# Mutating an antibody against a bacterial HPt domain

A glutamate on one helix of the target, an HPt domain-containing protein from Gammaproteobacteria, accepted hydrogen bonds from the first light-chain loop of the starting antibody Fv. Nearby lay a hydrophobic patch and acidic loops. All structures and binding effects described here were computed, and however plausible, they remain unmeasured predictions.

Target sequence: MSEYSYGWEKLHVSIHALAGPGTQSERLVNAVVFNLIHIDSGVDLPPSIRDEFEEFISYISSGEPKGEEGTVEAKVNTFSDFDLKLAVERIISFYDQVCRYMEPS

Starting antibody: VH: QVQLVQSGGGLVKPGGSLRLSCAASGFTISNYPMSWIRQAPGKGLEWVSDIIDDNGHTEYADFVKGRLTISRDNVKNSMYLHMNSLRVEDTAVYYCARHDLYFNVWGQGTLVTVSA VL: EIVMTQSPGTLSLSPGETATLSCRASQMVSSYRVAWYQQRRGQAPRLLIYGASSRATDTPDRFRGSGSGTDFILTISRLEPEDFAVYYCQYSGGRPSTFGQGTKLEIK

Backbone model:
């Protein structure tokens, strides 16, 4: 099932970013910006999660920069602690779901 | 103020080598994905390479694979494009750019001319 | 895989007129991944429109992006002399991300 291996890898590395150093906001921005935005959901993800993944990326990249920051940072800068927790949980859920398509070897 | 200042470039013979430099100011280069994008004279924009994770994971367009190498020096806050085995078709202006989903900060461009 | 095809290749207009630039994706794409860039002669490109329809910082409101699915439009009202440039659309979802071939907006 190498079909979804790129999507799995980007989600996997994004989990490591979430567990890394820095504030939760910084980790969330890094997880998205360095990893998740590079996923082409129609190619890299199972059909069952594509719509939710596209909605998530559309949502988290919808910020309105006031300066030179990117749109993801602009959005995450508006997040409450609850918003941060929810976003992290959605990323974990995507990773968990993609893992179910990966064969043990 | 956020900016990317490029240097390097110039005239080189086919088969030759060059290193292009891209220095960031106003932001920490390792906090953003960075790209090289080129434009042959009179032509459109063509993506060349990315450095796309905080550990320096890199990707390359097929037409440059094995000949060009992107790298990052976090101490100097700079990105480089190491160019080897250059061909006449590599003649272009090379831009560095910072992005998330979009290329929102661009360097001024550096001309590379590959000619006998 | 995804090709962005721009039309027309060249558009000749006068200041004060309205320009309509088209970008067609080879298959359906998410609008949040579509952007437009402006490149004036001798300059680097700059981000103009992101998410198909949102203006980047410092983009005048005479620039309007629209469209979804496969068809995306950049409309430039009340053309100013500095607007005569080359415009590129971009899809950021493929590997690599892809630019259209450009539309040159030139003064009539």
């Amino acid at each position: 099932m190498s079909e979804y291996s790129y999507g799995w890898e980007k989600l996997h590395v994004s989990i490591h970013a979430l567990a890394g150093p820095g504030t939760q906001s910084e980790r969330l921005v890094n997880a998205v910006v360095f990893n998740l935005i590079h996923i082409d959901s129609g190619v890299d993800l199972p059909p069952s999660i594509r719509d939710e993944f596209e909605e998530f990326i559309s949502y988290i990249s919808s910020g309105e920069p006031k300066g030179e920051e990117g749109t993801v940072e602009a959005k995450v800068n508006t997040f409450s602690d609850f918003d941060l927790k929810l976003a992290v949980e959605r990323i974990i859920s995507f990773y968990d779901q993609v893992c179910r398509y990966m064969e043990p070897s | 103020q956020v900016q990317l200042v490029q240097s390097g470039g110039g005239l080189v013979k086919p088969g030759g080598s060059l290193r292009l430099s891209c220095a960031a100011s106003g932001f920490t280069i390792s906090n953003y994905p960075m790209s090289w994008i080129r434009q042959a004279p009179g032509k459109g924009l063509e993506w060349v390479s990315d450095i796309i994770d905080d550990n320096g994971h890199t990707e390359y367009a097929d037409f440059v694979k094995g000949r060009l190498t992107i790298s990052r020096d976090n101490v100097k806050n700079s990105m480089y494009l190491h160019m080897n085995s250059l061909r006449v078709e590599d003649t272009a202006v090379y831009y560095c750019a910072r992005h998330d989903l979009y290329f929102n900060v661009w360097g001024q461009g550096t001309l590379v001319t590959v000619s006998a | 895989e995804i090709v962005m095809t721009q039309s027309p290749g060249t558009l000749s207009l006068s200041p004060g007129e309205t320009a309509t630039l088209s970008c067609r994706a080879s298959q359906m794409v998410s609008s949040y991944r579509v952007a437009w860039y402006q490149q004036r002669r001798g300059q680097a490109p700059r981000l103009l429109i992101y998410g198909a329809s949102s203006r980047a910082t410092d983009t005048p409101d005479r620039f309007r992006g629209s469209g979804s699915g496969t068809d995306f439009i950049l409309t430039i009202s009340r053309l100013e002399p500095e607007d005569f440039a080359v415009y590129y659309c971009q899809y950021s979802g493929g590997r690599p991300s892809t630019f259209g071939q450009g539309t040159k907006l030139e003064i009539k």

Numbering runs sequentially along each chain, without an antibody numbering scheme. Antibody residues are marked heavy or light, and unmarked ones, such as that glutamate, Glu54, belong to the target. Each design was made from the parent sequence, the best so far, and compared with it.

## Design 1: heavy P33E

Heavy Pro33, in CDR-H1, rested against Val33 and Phe34. Glutamate here was predicted to weaken binding. It hydrogen-bonded to His38 but gave up the nonpolar contacts, probably a poor exchange beside a hydrophobic patch.

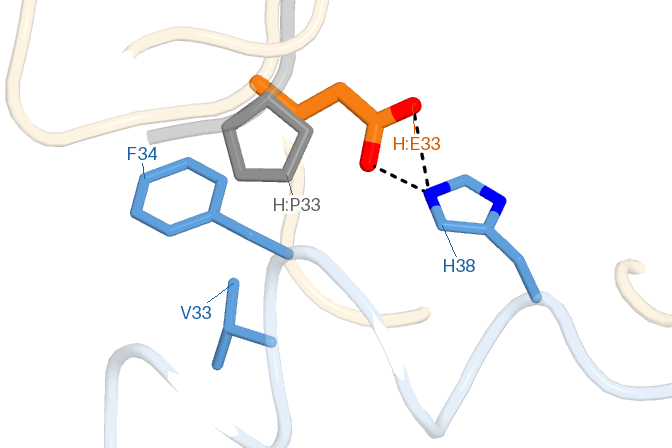
Heavy P33E near Val33, Phe34 and His38, with the old side chain gray, the new one orange and target residues blue. In every panel, a dashed line is a polar contact in that particular model; the text goes by what most predictions agree on, which may be fewer bonds.

## Design 2: heavy Y32D, R98Y and Y102F, light Y91P

Heavy Tyr32 hydrogen-bonded to Glu73, and heavy Arg98 to the Glu68 backbone. Heavy Tyr102 lay against Thr71, while light Tyr91 grazed Asp40. Predicted binding was far weaker, and no reliable pose emerged. Removing a positive charge and adding a negative one near an acidic loop may have hurt, though no mutation could be singled out.

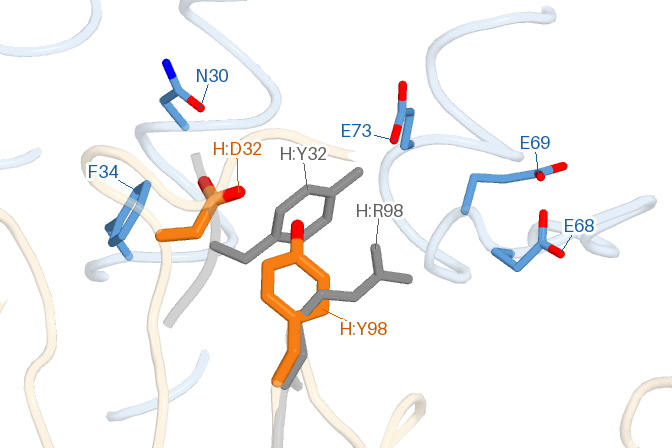
Heavy R98Y and Y32D, overlaid on the parent's pose, near Glu68, Glu69 and Glu73.

## Design 3: light Y32K

Light Tyr32, in CDR-L1, hydrogen-bonded to Glu54 and covered it along with Ile57 and Ser58. The lysine design was predicted to bind worse. The new side chain touched only Ser58, and it was light Arg33 that gained a salt bridge to Glu54. A positive charge apparently could not replace the lost hydrogen bond and packing.

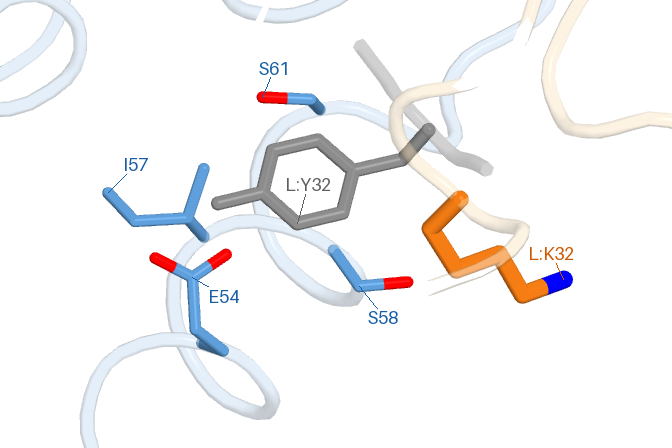
Light Y32K beside Glu54, Ile57 and Ser58.

## Design 4: heavy D100S and N104D, light S30V and Y50F

In CDR-H3, heavy Asp100 touched Val33 and Gly70 and hydrogen-bonded to the Thr71 backbone, while heavy Asn104 bonded to the Glu68 backbone. Light Ser30 bonded to Glu54, and light Tyr50 leaned on Pro65 and Thr71. The combination was computed to be highly unfavorable. Its placement was uncertain, so the loss of polar anchors is only a possible cause.

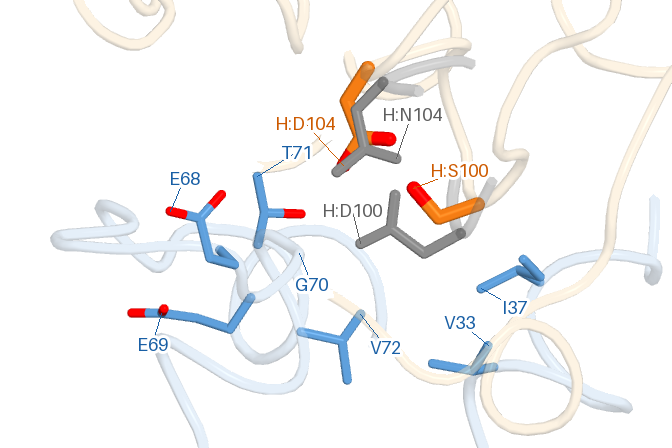
Heavy D100S and N104D near Glu68, Gly70 and Thr71.

## Design 5: heavy Y32L, R98Q and L101F, light S92Y

Heavy Tyr32 and heavy Arg98 held Glu73 and the Glu68 backbone, heavy Leu101 packed against Ile37, and light Ser92 brushed that same isoleucine. This design was predicted to bind much worse and had no dependable pose. Lost hydrogen bonds, or crowding of Ile37 by the new rings, might account for it.

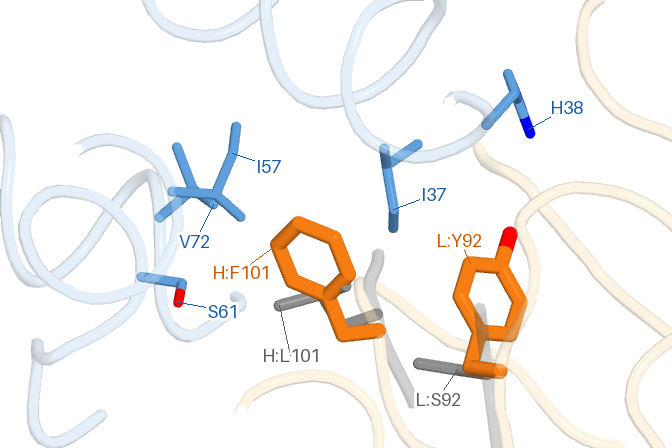
Heavy L101F and light S92Y around Ile37, His38 and Ile57.

## Design 6: light S30Y

Light Ser30 offered Glu54 a hydrogen bond from a very small side chain. Tyrosine was predicted to strengthen binding greatly, and this design became the parent sequence. The ring lay against Glu54, while light Tyr32 stopped packing there and light Arg33 lost its bond to the Ile39 backbone. The broader surface probably outweighed the lost contacts, since even a glutamate has nonpolar carbons for a ring to cover.

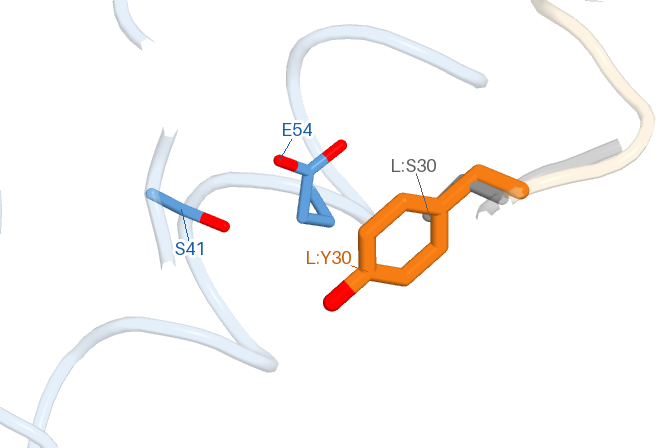
Light S30Y with Ser41 and Glu54.

## Design 7: heavy Y102S and N104S, light Y32D and Y50F

Heavy Tyr102 touched Thr71, and heavy Asn104 bonded to the Glu68 backbone. Light Tyr32 engaged Glu54, Ile57 and Ser58, and light Tyr50 met Pro65 and Thr71. Predicted binding was much weaker. Neither serine held a steady contact, light Phe50 kept only Thr71, and light Asp32 sat close to Glu54. Repulsion between those carboxylates likely added to the cost of lost contacts.

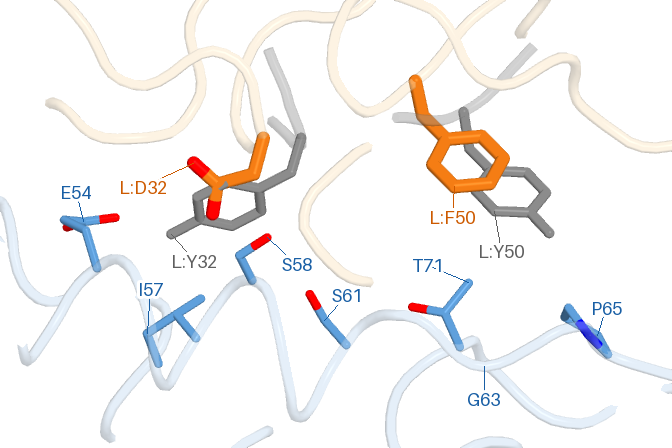
Light Y32D and Y50F near Glu54, Ser58, Pro65 and Thr71.

## Design 8: heavy Y32F, D54N and N104Q, light Y32N

In the parent, heavy Tyr32 only grazed Phe34 and Glu73, and heavy Asp54 skimmed Phe34. Heavy Asn104 still bonded to the Glu68 backbone, and light Tyr32 to Glu54. Together the mutations were computed to be favorable, and all four were carried forward.

Light Asn32 hydrogen-bonded to the side chain and backbone of Glu54 and touched Ser58. Heavy Phe32 packed against Glu69 and heavy Asn54 against Phe34, while heavy Gln104 hardly reached Thr71. Heavy Leu101 also gained Ile57. A compact neutral amide seemed to suit Glu54, and shedding an acid may have helped on this acidic surface, but the credit could not be divided.

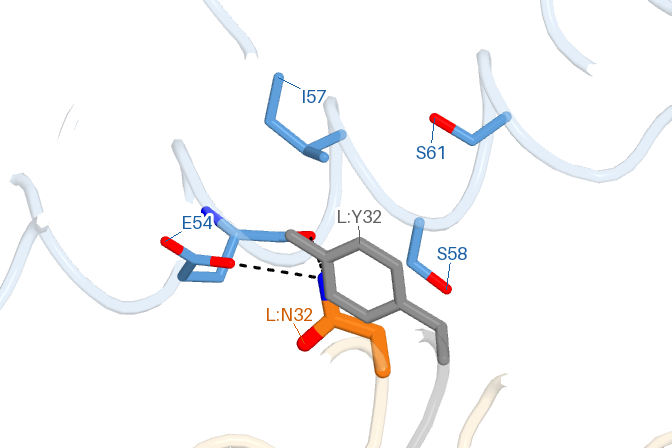
Light Y32N beside Glu54, Ile57 and Ser58.

## Design 9: light V29L and S53T

Neither light Val29 in CDR-L1 nor light Ser53 in CDR-L2 had a stable contact with the target. The pair of mutations was predicted to weaken binding. The replacements made no steady contact either, but light Tyr30 lost hydrogen bonds that it made to Asp51 in the parent. A shift in the loop was a possible, indirect cause.

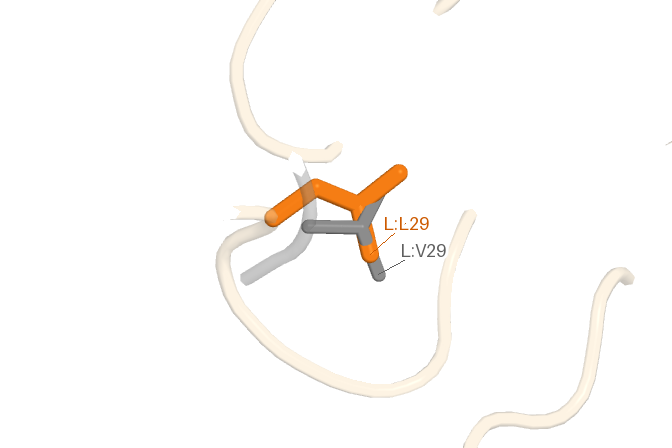
Light V29L, with no target residue close enough to be drawn.

## Design 10: heavy Y102K, light Y30M, N32R and G93T

Light Tyr30 spanned Arg50, Asp51 and Glu54 and hydrogen-bonded to Asp51, while light Asn32 held Glu54. Light Gly93 skimmed Ile39 and Asp40, and heavy Tyr102 no longer had a steady partner. The design was predicted to bind far worse.

Heavy Lys102 formed a salt bridge with Glu64, as light Arg32 did with Glu54, and light Thr93 grazed His38. However, light Met30 left Arg50 and Asp51, and heavy Arg98 released the Glu68 backbone. The new ion pairs apparently did not repay the rearrangement.

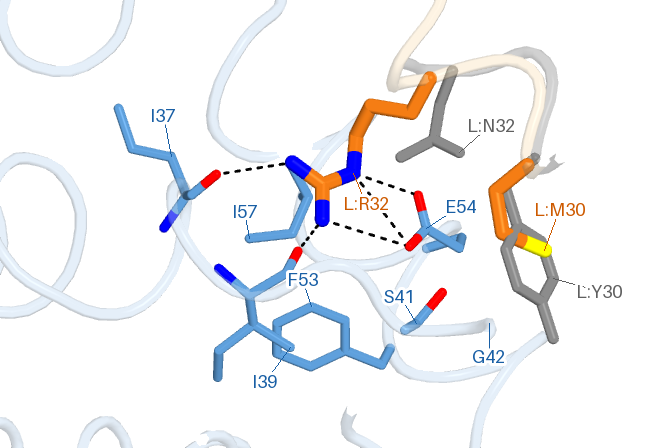
Light N32R and Y30M near Ile37, Ile39 and Glu54, with the parent overlaid on the new pose.

## Design 11: light R33K and G93T

Light Arg33 paired with Glu54 and hydrogen-bonded to the backbone of Ile37 and Ile39. Light Gly93, in CDR-L3, lay at the edge of Ile39 and Asp40. Predicted binding fell sharply. Lysine kept the salt bridge but lost the backbone bonds, and threonine made only glancing contact. Arginine's broad guanidinium group therefore seemed to offer more than charge, although the threonine may have shared the blame.

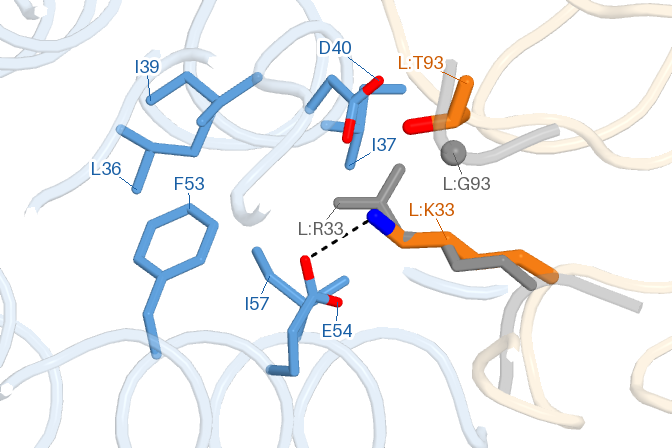
Light R33K and G93T near Ile37, Ile39, Asp40 and Glu54.

## Design 12: heavy F32Y, light Y30F

Heavy Phe32 rested on Glu69, and light Tyr30 reached Arg50, Asp51 and Glu54. Adding a hydroxyl to the first and removing it from the second was computed to be strongly unfavorable. Heavy Tyr32 made only faint contacts, and light Phe30 kept just Glu54. The missing hydrogen bonds to Asp51 suggested that the light Tyr30 hydroxyl mattered, though it was not tested alone.

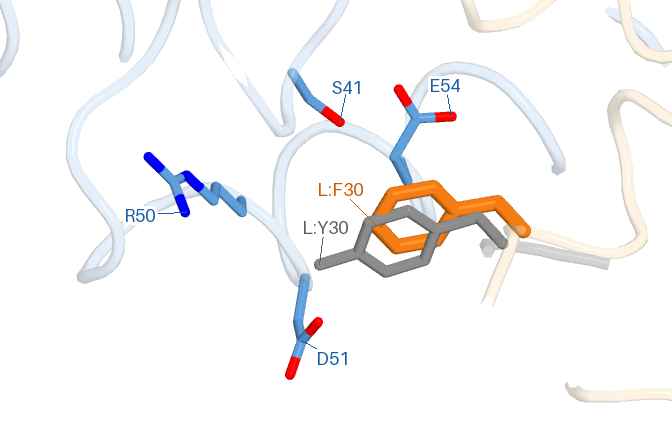
Light Y30F beside Arg50, Asp51 and Glu54.

## Design 13: light Y30H, R33E, G93R and R95W

Light Tyr30 and light Arg33 gripped the Glu54 region, and light Gly93 skimmed Ile39 and Asp40. Light Arg95 touched Tyr6, bonded to the His38 backbone and paired with Asp44. The mutations were predicted to weaken binding severely.

Light Glu33 faced the like charges of Asp40 and Glu54, light His30 kept only Glu54, and light Trp95 only His38. A new salt bridge from light Arg93 to Glu54 seemingly could not offset the repulsion and lost anchors.

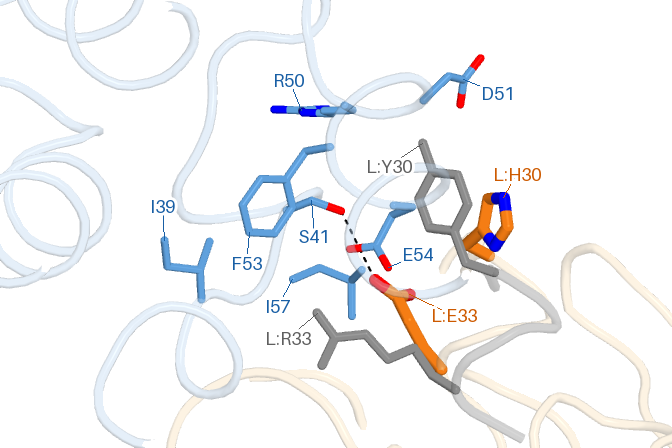
Light R33E and Y30H near Ile39, Asp51 and Glu54.

## Design 14: heavy N54L and E59T, light N32R and G94R

In CDR-H2, heavy Asn54 touched Phe34 and heavy Glu59 hydrogen-bonded to Tyr6. Light Asn32 bonded to Glu54, and light Gly94 brushed Asp40. This set was predicted to bind much worse.

Heavy Leu54 retained Phe34 and light Arg94 paired with Asp40, but heavy Thr59 lost Tyr6, and light Arg32 bonded to Ser58 instead of Glu54. Those lost hydrogen bonds probably outweighed the added charge pair.

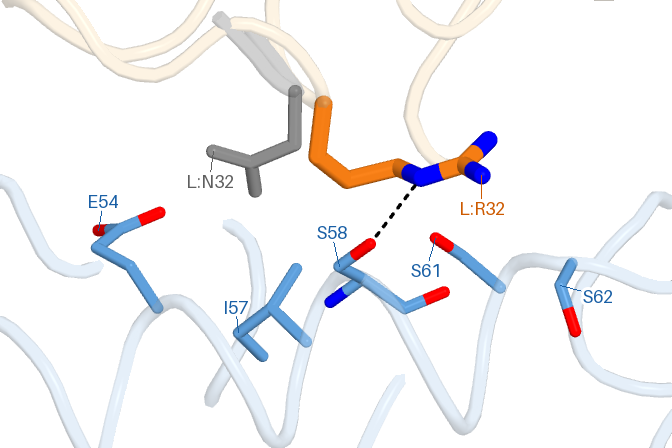
Light N32R beside Glu54, Ile57 and Ser58.

## Design 15: light G93S and P96S

Light Gly93 made marginal contact with Ile39 and Asp40, and light Pro96 had no lasting contact. With serine at both positions, predicted binding was stronger, and this became the parent sequence. Neither serine added a contact. Heavy Arg98 gained a bond to the Glu69 backbone while some other heavy-chain contacts disappeared, so the interface gave no clear explanation.

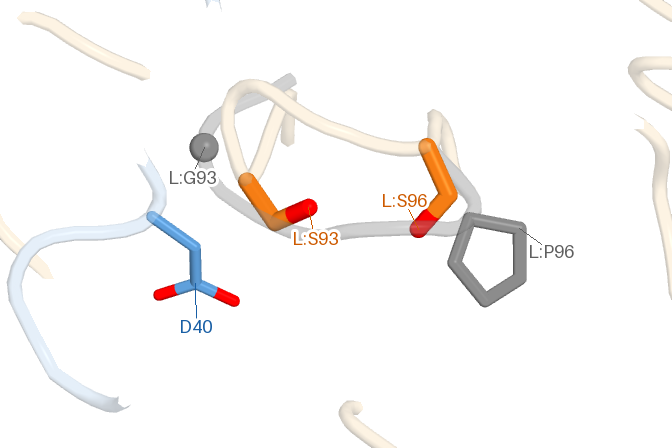
Light G93S and P96S near Asp40.

## Design 16: light R33L and R95N

Light Arg33 held Glu54 and the backbone of Ile37 and Ile39, while light Arg95 touched Tyr6 and paired with Asp44. Replacing both was computed to be very unfavorable. Light Leu33 packed against Glu54 and Ser58, and light Asn95 bonded to Tyr6 and touched His38. These neutral contacts were probably poor substitutes for the salt bridges and backbone bonds.

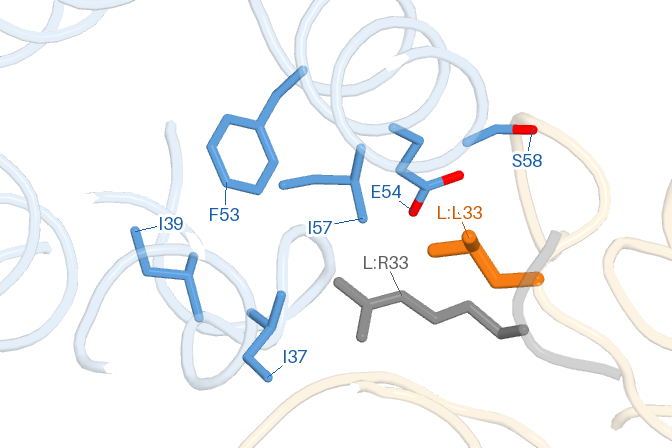
Light R33L near Ile37, Ile39, Glu54 and Ser58.

## Design 17: light R33I and R95I

The same arginines, partners of Glu54 and Asp44, became isoleucines. Predicted binding was far weaker. Light Ile33 met Ile57 and light Ile95 met Tyr6, but the salt bridges vanished, as did the light Asn32 bonds to Glu54. Hydrophobic packing apparently could not stand in for the polar network.

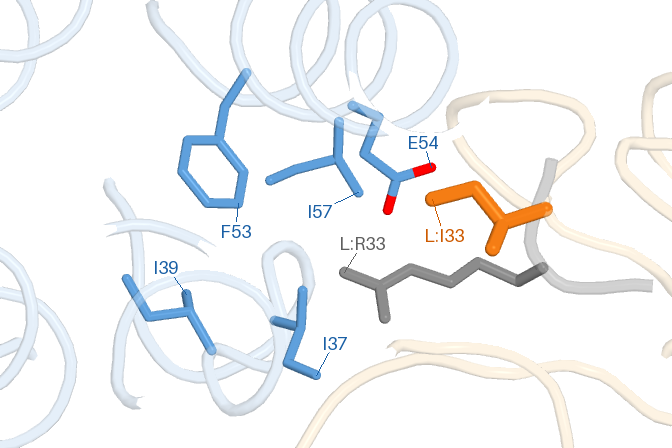
Light R33I near Ile37, Ile39, Glu54 and Ile57.

## Design 18: heavy H57N

Heavy His57, in CDR-H2, only just reached Lys10. Asparagine left predicted binding essentially unchanged, and the parent was kept. The new side chain was equally peripheral, which likely explained the indifference.

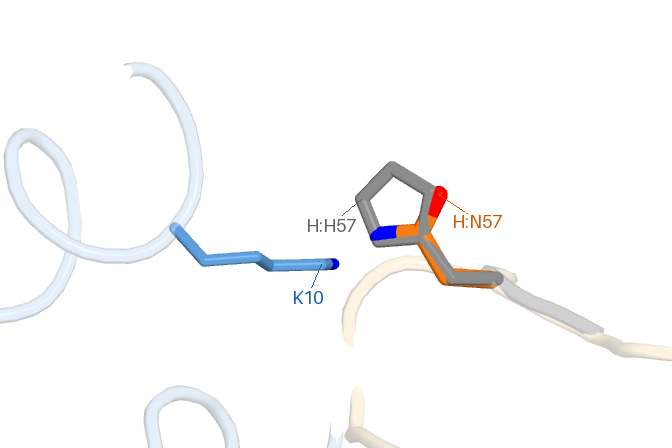
Heavy H57N near Lys10.

## What the predictions favor

Design 15 was the best overall, with a confidently modelled interface and far stronger predicted binding than the start. It carried heavy Y32F, D54N and N104Q with light S30Y, Y32N, G93S and P96S.

Final antibody: VH: QVQLVQSGGGLVKPGGSLRLSCAASGFTISNFPMSWIRQAPGKGLEWVSDIIDNNGHTEYADFVKGRLTISRDNVKNSMYLHMNSLRVEDTAVYYCARHDLYFQVWGQGTLVTVSA VL: EIVMTQSPGTLSLSPGETATLSCRASQMVYSNRVAWYQQRRGQAPRLLIYGASSRATDTPDRFRGSGSGTDFILTISRLEPEDFAVYYCQYSSGRSSTFGQGTKLEIK

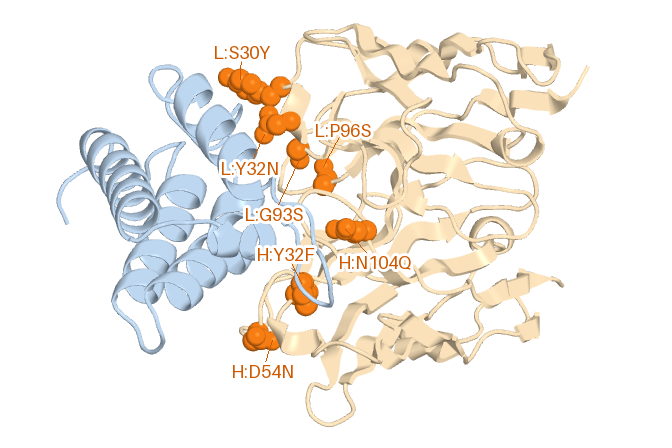
The final complex, with the target pale blue, the antibody pale orange and side chains that differ from the start as orange spheres.

Around Glu54, the predictions favored tyrosine at light 30, the only gain traced to a single mutation. They also favored a neutral hydrogen-bonding side chain at light 32, and arginine at light 33 to join Glu54 with the Ile37 and Ile39 backbone. Light Arg95 suited Asp44. Support for the arginines came only from combined mutations.

The patch of Val33, Phe34, Ile37 and Ile57 suited nonpolar partners such as heavy Pro33 and heavy Leu101. Along the stretch from Glu68 to Thr71, heavy Arg98 and heavy Asp100 supplied backbone hydrogen bonds, with heavy Phe32 packing against Glu69.

The predictions argued against acids near Glu54 or in place of heavy Pro33, against removing the light-chain arginines, and against trading established hydrogen bonds and packing for new positive charges, even on this acidic target.